Client: The target is an EthD domain-containing protein from Actinomycetota, possibly a single domain of it: MFKAVVLWERAPDADWYARHTELCKQVPGVTFRAGRILGSPAGKPDREQYAEFEFADRESFDRGMSSMEMGAAVEDGQTQGIPFHVYFVEVA

The starting design is a nanobody, numbered sequentially along its chain: DVQLVESGGGLVQPGGSLRLSCAASESFFRLWAMAWYRQGPGEQRELVAVIRSNGRTDYADSVKGRFTISRDNAKNMVYLLMSNLRPEDTAVYYCNRLNSTPWGQGTQVTVSS

This is the structural model for those sequences.
Amino acid sequence: MFKAVVLWERAPDADWYARHTELCKQVPGVTFRAGRILGSPAGKPDREQYAEFEFADRESFDRGMSSMEMGAAVEDGQTQGIPFHVYFVEVA
Amino acid sequence: DVQLVESGGGLVQPGGSLRLSCAASESFFRLWAMAWYRQGPGEQRELVAVIRSNGRTDYADSVKGRFTISRDNAKNMVYLLMSNLRPEDTAVYYCNRLNSTPWGQGTQVTVSS
Repeated sequence: MFKAVVLWERAPDADWYARHTELCKQVPGVTFRAGRILGSPAGKPDREQYAEFEFADRESFDRGMSSMEMGAAVEDGQTQGIPFHVYFVEVA
Repeated sequence: DVQLVESGGGLVQPGGSLRLSCAASESFFRLWAMAWYRQGPGEQRELVAVIRSNGRTDYADSVKGRFTISRDNAKNMVYLLMSNLRPEDTAVYYCNRLNSTPWGQGTQVTVSS
């Protein structure tokens, strides 16, 4: 199982994020999940919004990450002026 | 993980030209809108130019017609060609994904007679 994990430094506007989510769900082979980060034991978290693009195997991950739909989702996210950070994860 | 290495800065006379380069260590580089920023002495970092994944570009008014941003997706490179340089272009220049952190060390451009 492979994931692109996305952490936003601040939470985007909720209505915008709902529309953004519709683009993310169009990525081929993806199971997309997102949620607000509720907090951290260390105090105020430096990340406020979580998202993940999950793929069953490496082939579907490579196909999904190379898709036009993934490109559209990334570009849409970059319009908000809120830094987000992406991590590629192989789940053991 | 993203590492960004800016280069190509230097000392140049007014009216001169420089080409800045940015090497990105990034999987799926082609997906990102990339940008050049600059920070002058005692100033806030400001957006200079953007190049999107589809090749569309945008520029700050202060550099329109003088600067050109370009990218090479095969080499994971972003460039800034600066022409007709002015003393007010003196700054540390940084590349990054648009609206992202962290920052590289940047490259110093000094325009002085």

How does it sit on the target?

Consultant: The predictions give it no reliable placement. All the structures and binding outcomes we discuss are computed, and none is measured. Each round is compared with the parent sequence, the best design up to that point.

Client: What happens with serine in place of the binder's Leu98, in CDR3, which has no dependable contacts?

Consultant: It scores below the parent sequence. The nanobody remains unplaced, so there are no contacts to explain why. Leu98 stays.

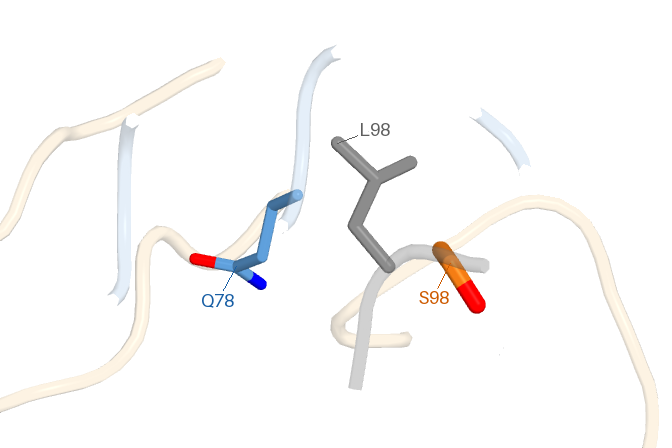
Serine in place of Leu98 near target Gln78, with the old side chain gray, the new one orange and the target's residues blue. Here and below, any dashes link polar atoms that lie close in one sampled model; a bond that most other predictions lack is treated as absent in the text.

Client: And methionine in place of Ser27, in the binder's CDR1, also without a known partner?

Consultant: The modelled interface improves greatly, and Met27 is carried forward. The nanobody now has a defined position, with the methionine against Phe88 on a target strand. A long, flexible nonpolar side chain plausibly suits that aromatic ring.

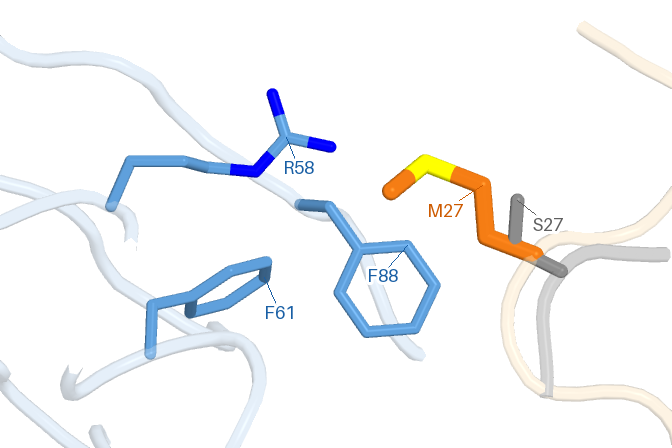
Methionine in place of Ser27, with target Arg58, Phe61 and Phe88.

Client: Binder Ala33, in CDR1, makes a backbone hydrogen bond to the target's Gln78. What about serine in its place?

Consultant: That scores above the parent sequence and is kept. The backbone bond survives, and Ser33 adds a hydrogen bond to target Glu75. Reaching a second residue on that helix probably helps.

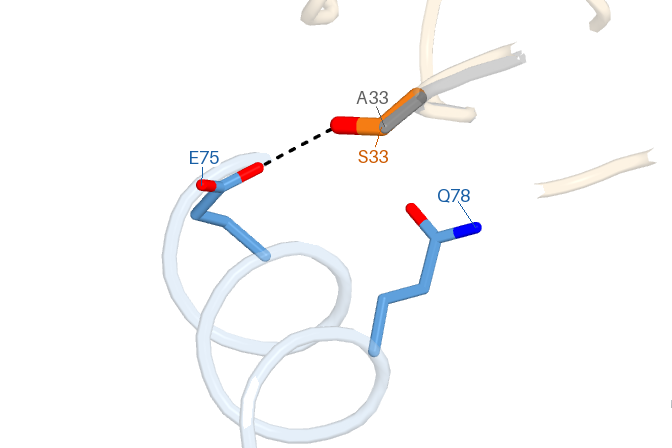
Serine in place of Ala33, with target Glu75 and Gln78.

Client: In CDR3, Ser100 only grazes the target's Pro83 and Phe84. How does isoleucine in its place fare?

Consultant: The modelled interface deteriorates sharply, and the binder loses its defined position. Despite the nonpolar neighbours, there may be no room for a branched side chain. Ser100 remains.

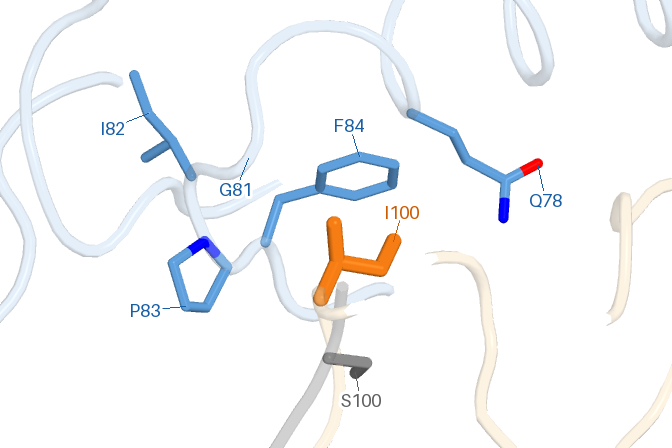
Isoleucine in place of Ser100, with target Gly81, Pro83 and Phe84.

Client: What about proline in place of Phe28? That CDR1 ring rests against the target's Phe61, Met65 and Phe88.

Consultant: It scores far below the parent sequence, with no trustworthy placement. Proline removes a ring that bridges helix and strand residues, and it also restricts the loop's backbone. Either could be responsible.

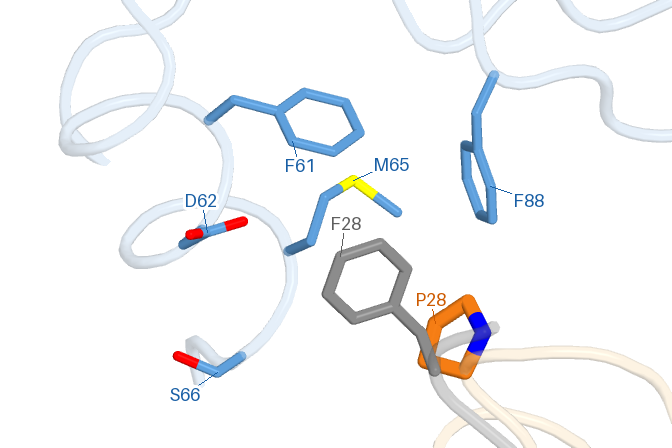
Proline in place of Phe28, with target Phe61, Met65 and Phe88.

Client: Arg52, in CDR2, forms a salt bridge with target Glu75. What does glutamine in its place do?

Consultant: The modelled interface deteriorates, so the arginine stays. Gln52 still hydrogen-bonds to Glu75, but this shorter, neutral side chain seems to compensate only partly for the charge pair.

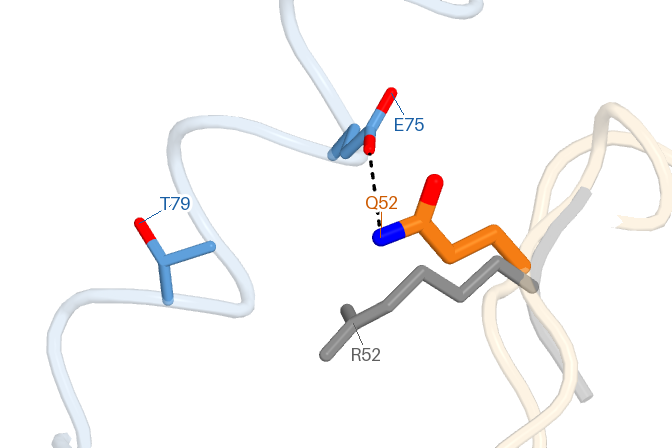
Glutamine in place of Arg52, with target Glu75 and Thr79.

Client: Take serine in place of Phe28 together with glycine in place of Ser33. The first sits among target Phe61, Met65 and Phe88, and the second bonds to Glu75 and Gln78.

Consultant: The pair scores far below the parent sequence, and the placement becomes uncertain. Both replacements remove side chains that touch the target, so their shares of the loss cannot be separated. Neither is kept.

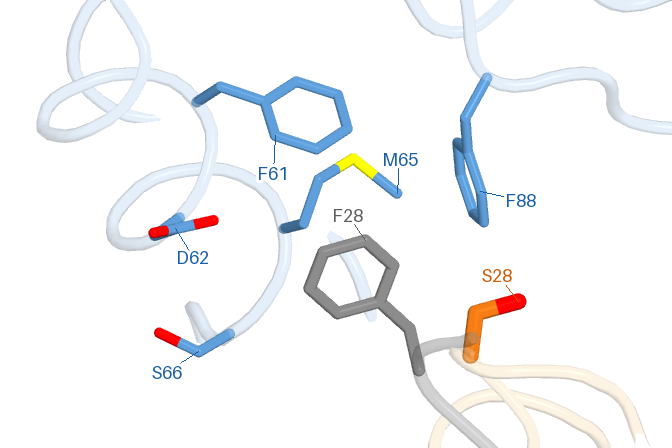
Serine in place of Phe28, with target Phe61, Met65 and Phe88.

Client: And glycine in place of Ser53, a CDR2 residue that just brushes target Glu75?

Consultant: Here the modelled interface improves, and Gly53 joins the parent sequence. It has no consistent contact with the target, so contacts don't explain the gain. Glycine may let the loop take a more comfortable shape.

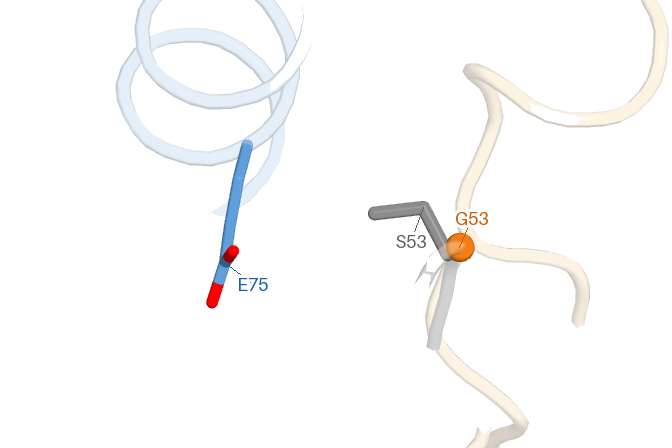
Glycine in place of Ser53, with target Glu75.

Client: Asn99, in CDR3, hydrogen-bonds to the backbone of target Gln78 and lies against Gly81. How about glutamine in its place?

Consultant: That scores far below the parent sequence. Gln99 still lies against Gly81, but its hydrogen bond moves to that residue's backbone, while binder Arg30 gains one to the backbone of target Ser66. The extra methylene probably carries the amide past its better partner. Asn99 stays.

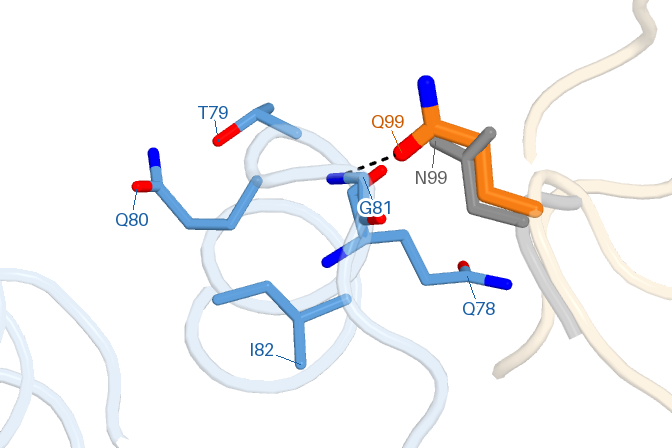
Glutamine in place of Asn99, with target Gln78, Thr79 and Gly81.

Client: Consider phenylalanine in place of Leu31 with leucine in place of Thr101. Leu31, in CDR1, touches target Met65 and Met70, and Thr101, in CDR3, hydrogen-bonds to Glu9.

Consultant: Together they make the modelled interface deteriorate severely, leaving no reliable placement, and both are dropped. The ring may crowd the methionines, and leucine cannot make threonine's hydrogen bond, but this round isolates neither effect.

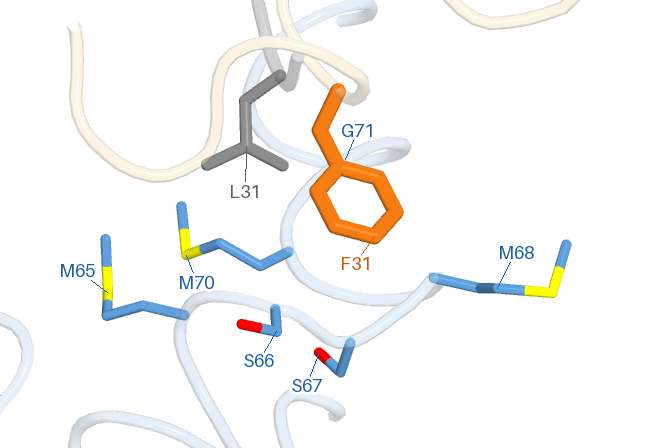
Phenylalanine in place of Leu31, with target Met65, Met70 and Gly71.

Client: What about serine in place of Met27, plus phenylalanine in place of Trp32? Met27 touches target Phe88, and Trp32, also in CDR1, covers Val74, Phe84 and Val86.

Consultant: This scores below the parent sequence, which keeps both residues. Ser27 still touches Phe88, so contact alone doesn't account for methionine's earlier advantage. Phe32 retains the valines but exchanges Phe84 for Gln78. The smaller side chains may cover this nonpolar surface less fully, though either could be the main cause.

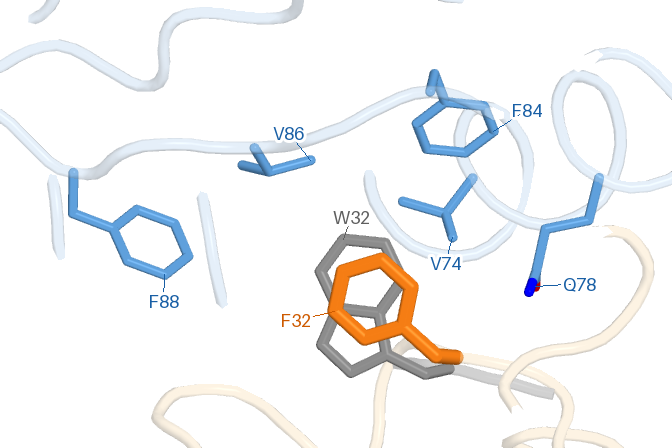
Phenylalanine in place of Trp32, with target Val74, Gln78, Phe84 and Val86.

Client: And isoleucine in place of Thr101, the hydrogen-bond partner of target Glu9, with nothing else changed?

Consultant: The modelled interface deteriorates greatly, and the binder no longer settles in a clear position. Isoleucine branches like threonine but has no hydroxyl, which suggests that the bond to Glu9 matters.

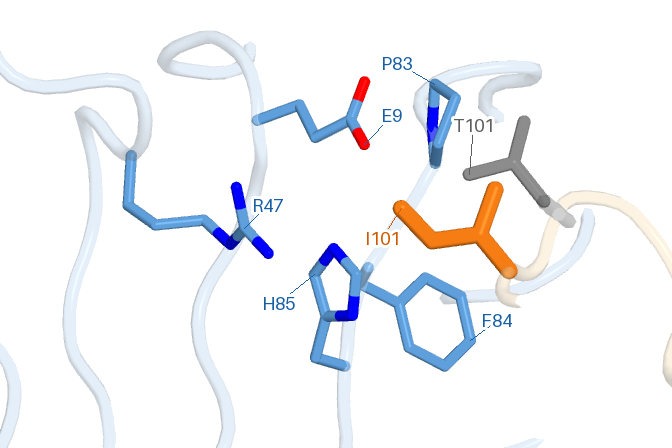
Isoleucine in place of Thr101, with target Glu9, Pro83 and His85.

Client: How does methionine in place of Leu31 do, where the leucine meets target Met65 and Met70?

Consultant: It scores below the parent sequence. Met31 keeps Met65 but touches Val74 instead of Met70. Both side chains are nonpolar, so leucine's compact, branched shape is probably the better fit, and it stays.

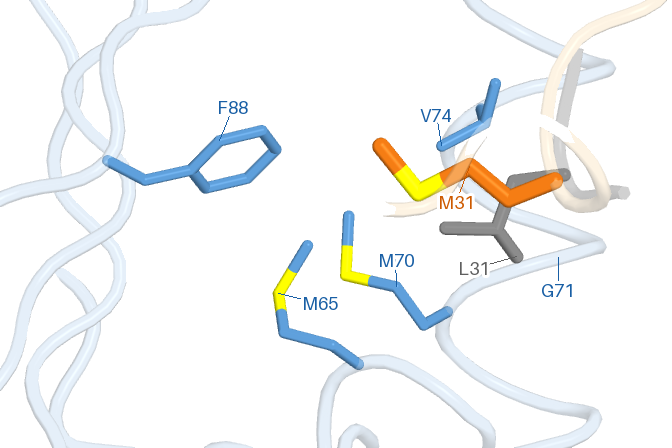
Methionine in place of Leu31, with target Met65, Met70 and Val74.

Client: What about leucine in place of Phe28, in its cluster of target Phe61, Met65 and Phe88?

Consultant: There is a large deterioration in the modelled interface. Leu28 reaches Met65 and Phe88 but misses Phe61, and binder Leu31 loses Met65 as well. Together with the proline and serine results, this suggests the site needs the size and flat face of a ring, beyond simple hydrophobicity.

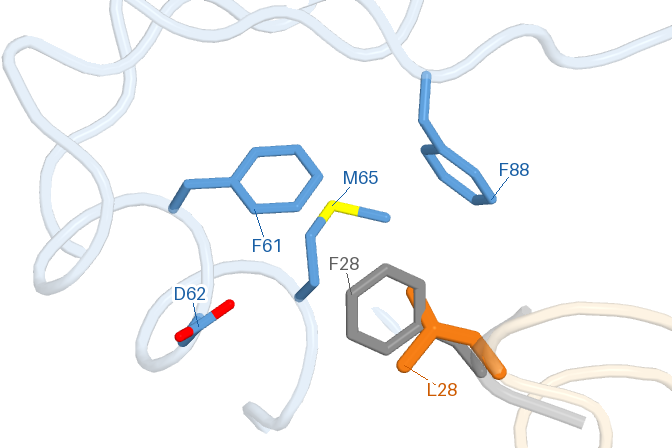
Leucine in place of Phe28, with target Phe61, Met65 and Phe88.

Client: And glycine in place of Thr101, whose hydrogen bond goes to target Glu9?

Consultant: That scores far below the parent sequence. Gly101 only skims target His85, and a new backbone hydrogen bond from binder Leu98 to Gln78 doesn't make up the loss. Since small and large replacements both fare poorly, the missing hydroxyl is the likeliest common cause.

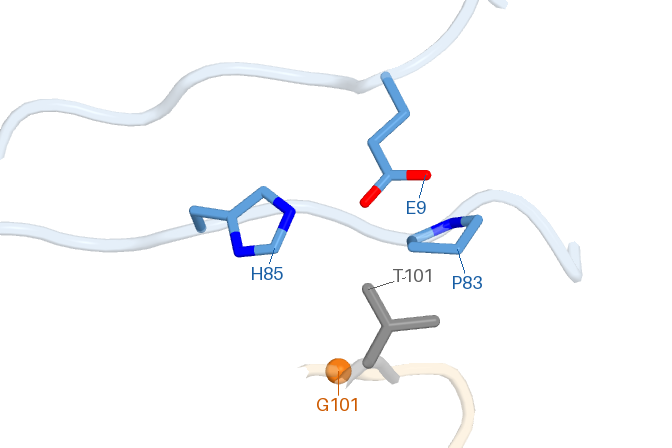
Glycine in place of Thr101, with target Glu9, Pro83 and His85.

Client: Take isoleucine in place of Ser33 with tyrosine in place of Arg52. What do the old residues touch in the current parent sequence, and what happens?

Consultant: Ser33 now has only its backbone bond to target Gln78, and Arg52 merely brushes Glu75 and Thr79. With the two replacements the modelled interface improves, and both are carried forward. Ile33 keeps the backbone bond and nestles against Glu75 and Gln78, Tyr52 leans on Glu75, and binder Leu98 gains a backbone hydrogen bond to Gln78. Glutamate and glutamine have nonpolar stems that larger side chains can cover, which may explain the gain, though neither replacement can be credited alone.

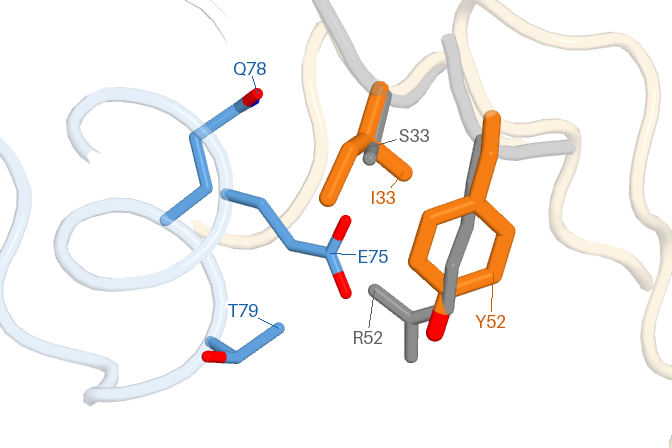
Isoleucine in place of Ser33 and tyrosine in place of Arg52, with target Glu75, Gln78 and Thr79.

Client: In this parent sequence, Thr101 bonds to target Glu9 and also touches Pro83. What does isoleucine in its place do here?

Consultant: It scores below the parent sequence, so Thr101 stays. This time the binder keeps a defined position, with Ile101 against Glu9, but the hydrogen bond and the Pro83 contact are gone. The rest of the interface may now cushion the loss better.

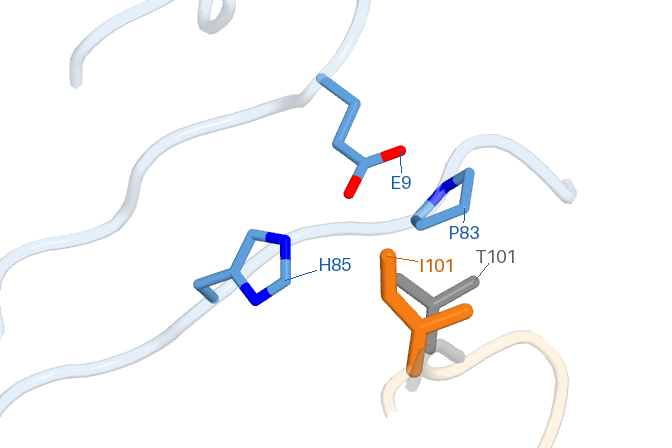
Isoleucine in place of Thr101, with target Glu9, Pro83 and His85.

Client: Which design is best overall?

Consultant: The one carrying Met27, Ile33, Tyr52 and Gly53. It scores far above the starting design, and its interface is predicted with confidence. Its sequence is: DVQLVESGGGLVQPGGSLRLSCAASEMFFRLWIMAWYRQGPGEQRELVAVIYGNGRTDYADSVKGRFTISRDNAKNMVYLLMSNLRPEDTAVYYCNRLNSTPWGQGTQVTVSS

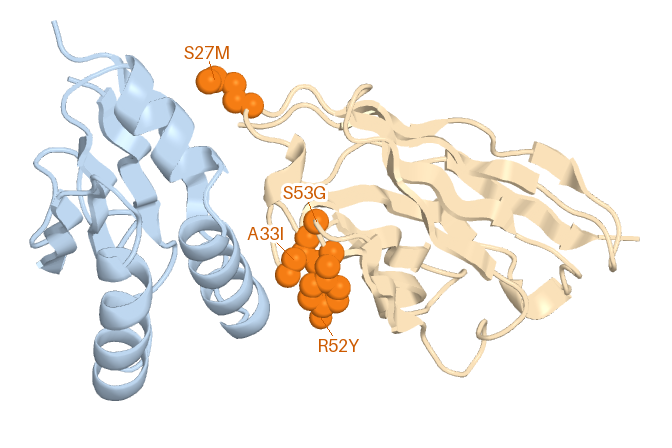
The whole final complex, with the target pale blue, the binder pale orange and the side chains that differ from the start as orange spheres.

Client: So what does this target want from a binder?

Consultant: The predictions favor nonpolar CDR1 side chains across the target's helices and strands. That means an aromatic ring at binder position 28 for Phe61, Met65 and Phe88, methionine at 27 beside Phe88, and leucine at 31 against Met65 and Met70. Trp32 covers Val74 and Val86, though it is never varied alone.

Around target Glu75 and Gln78, they favor the binder's Ile33 and Tyr52 as a pair, with glycine at 53. Binder Arg56 makes a salt bridge to Glu75 in the final model, but its value is untested. In CDR3 they favor precise hydrogen bonds, from Asn99 to the backbone of target Gln78 and from Thr101 to Glu9, alongside Leu98's backbone bond to Gln78.

The changes to avoid, according to the predictions, are removing the ring at 28, lengthening the amide at 99, putting a bulky branched residue at 100 and giving up the hydroxyl at 101.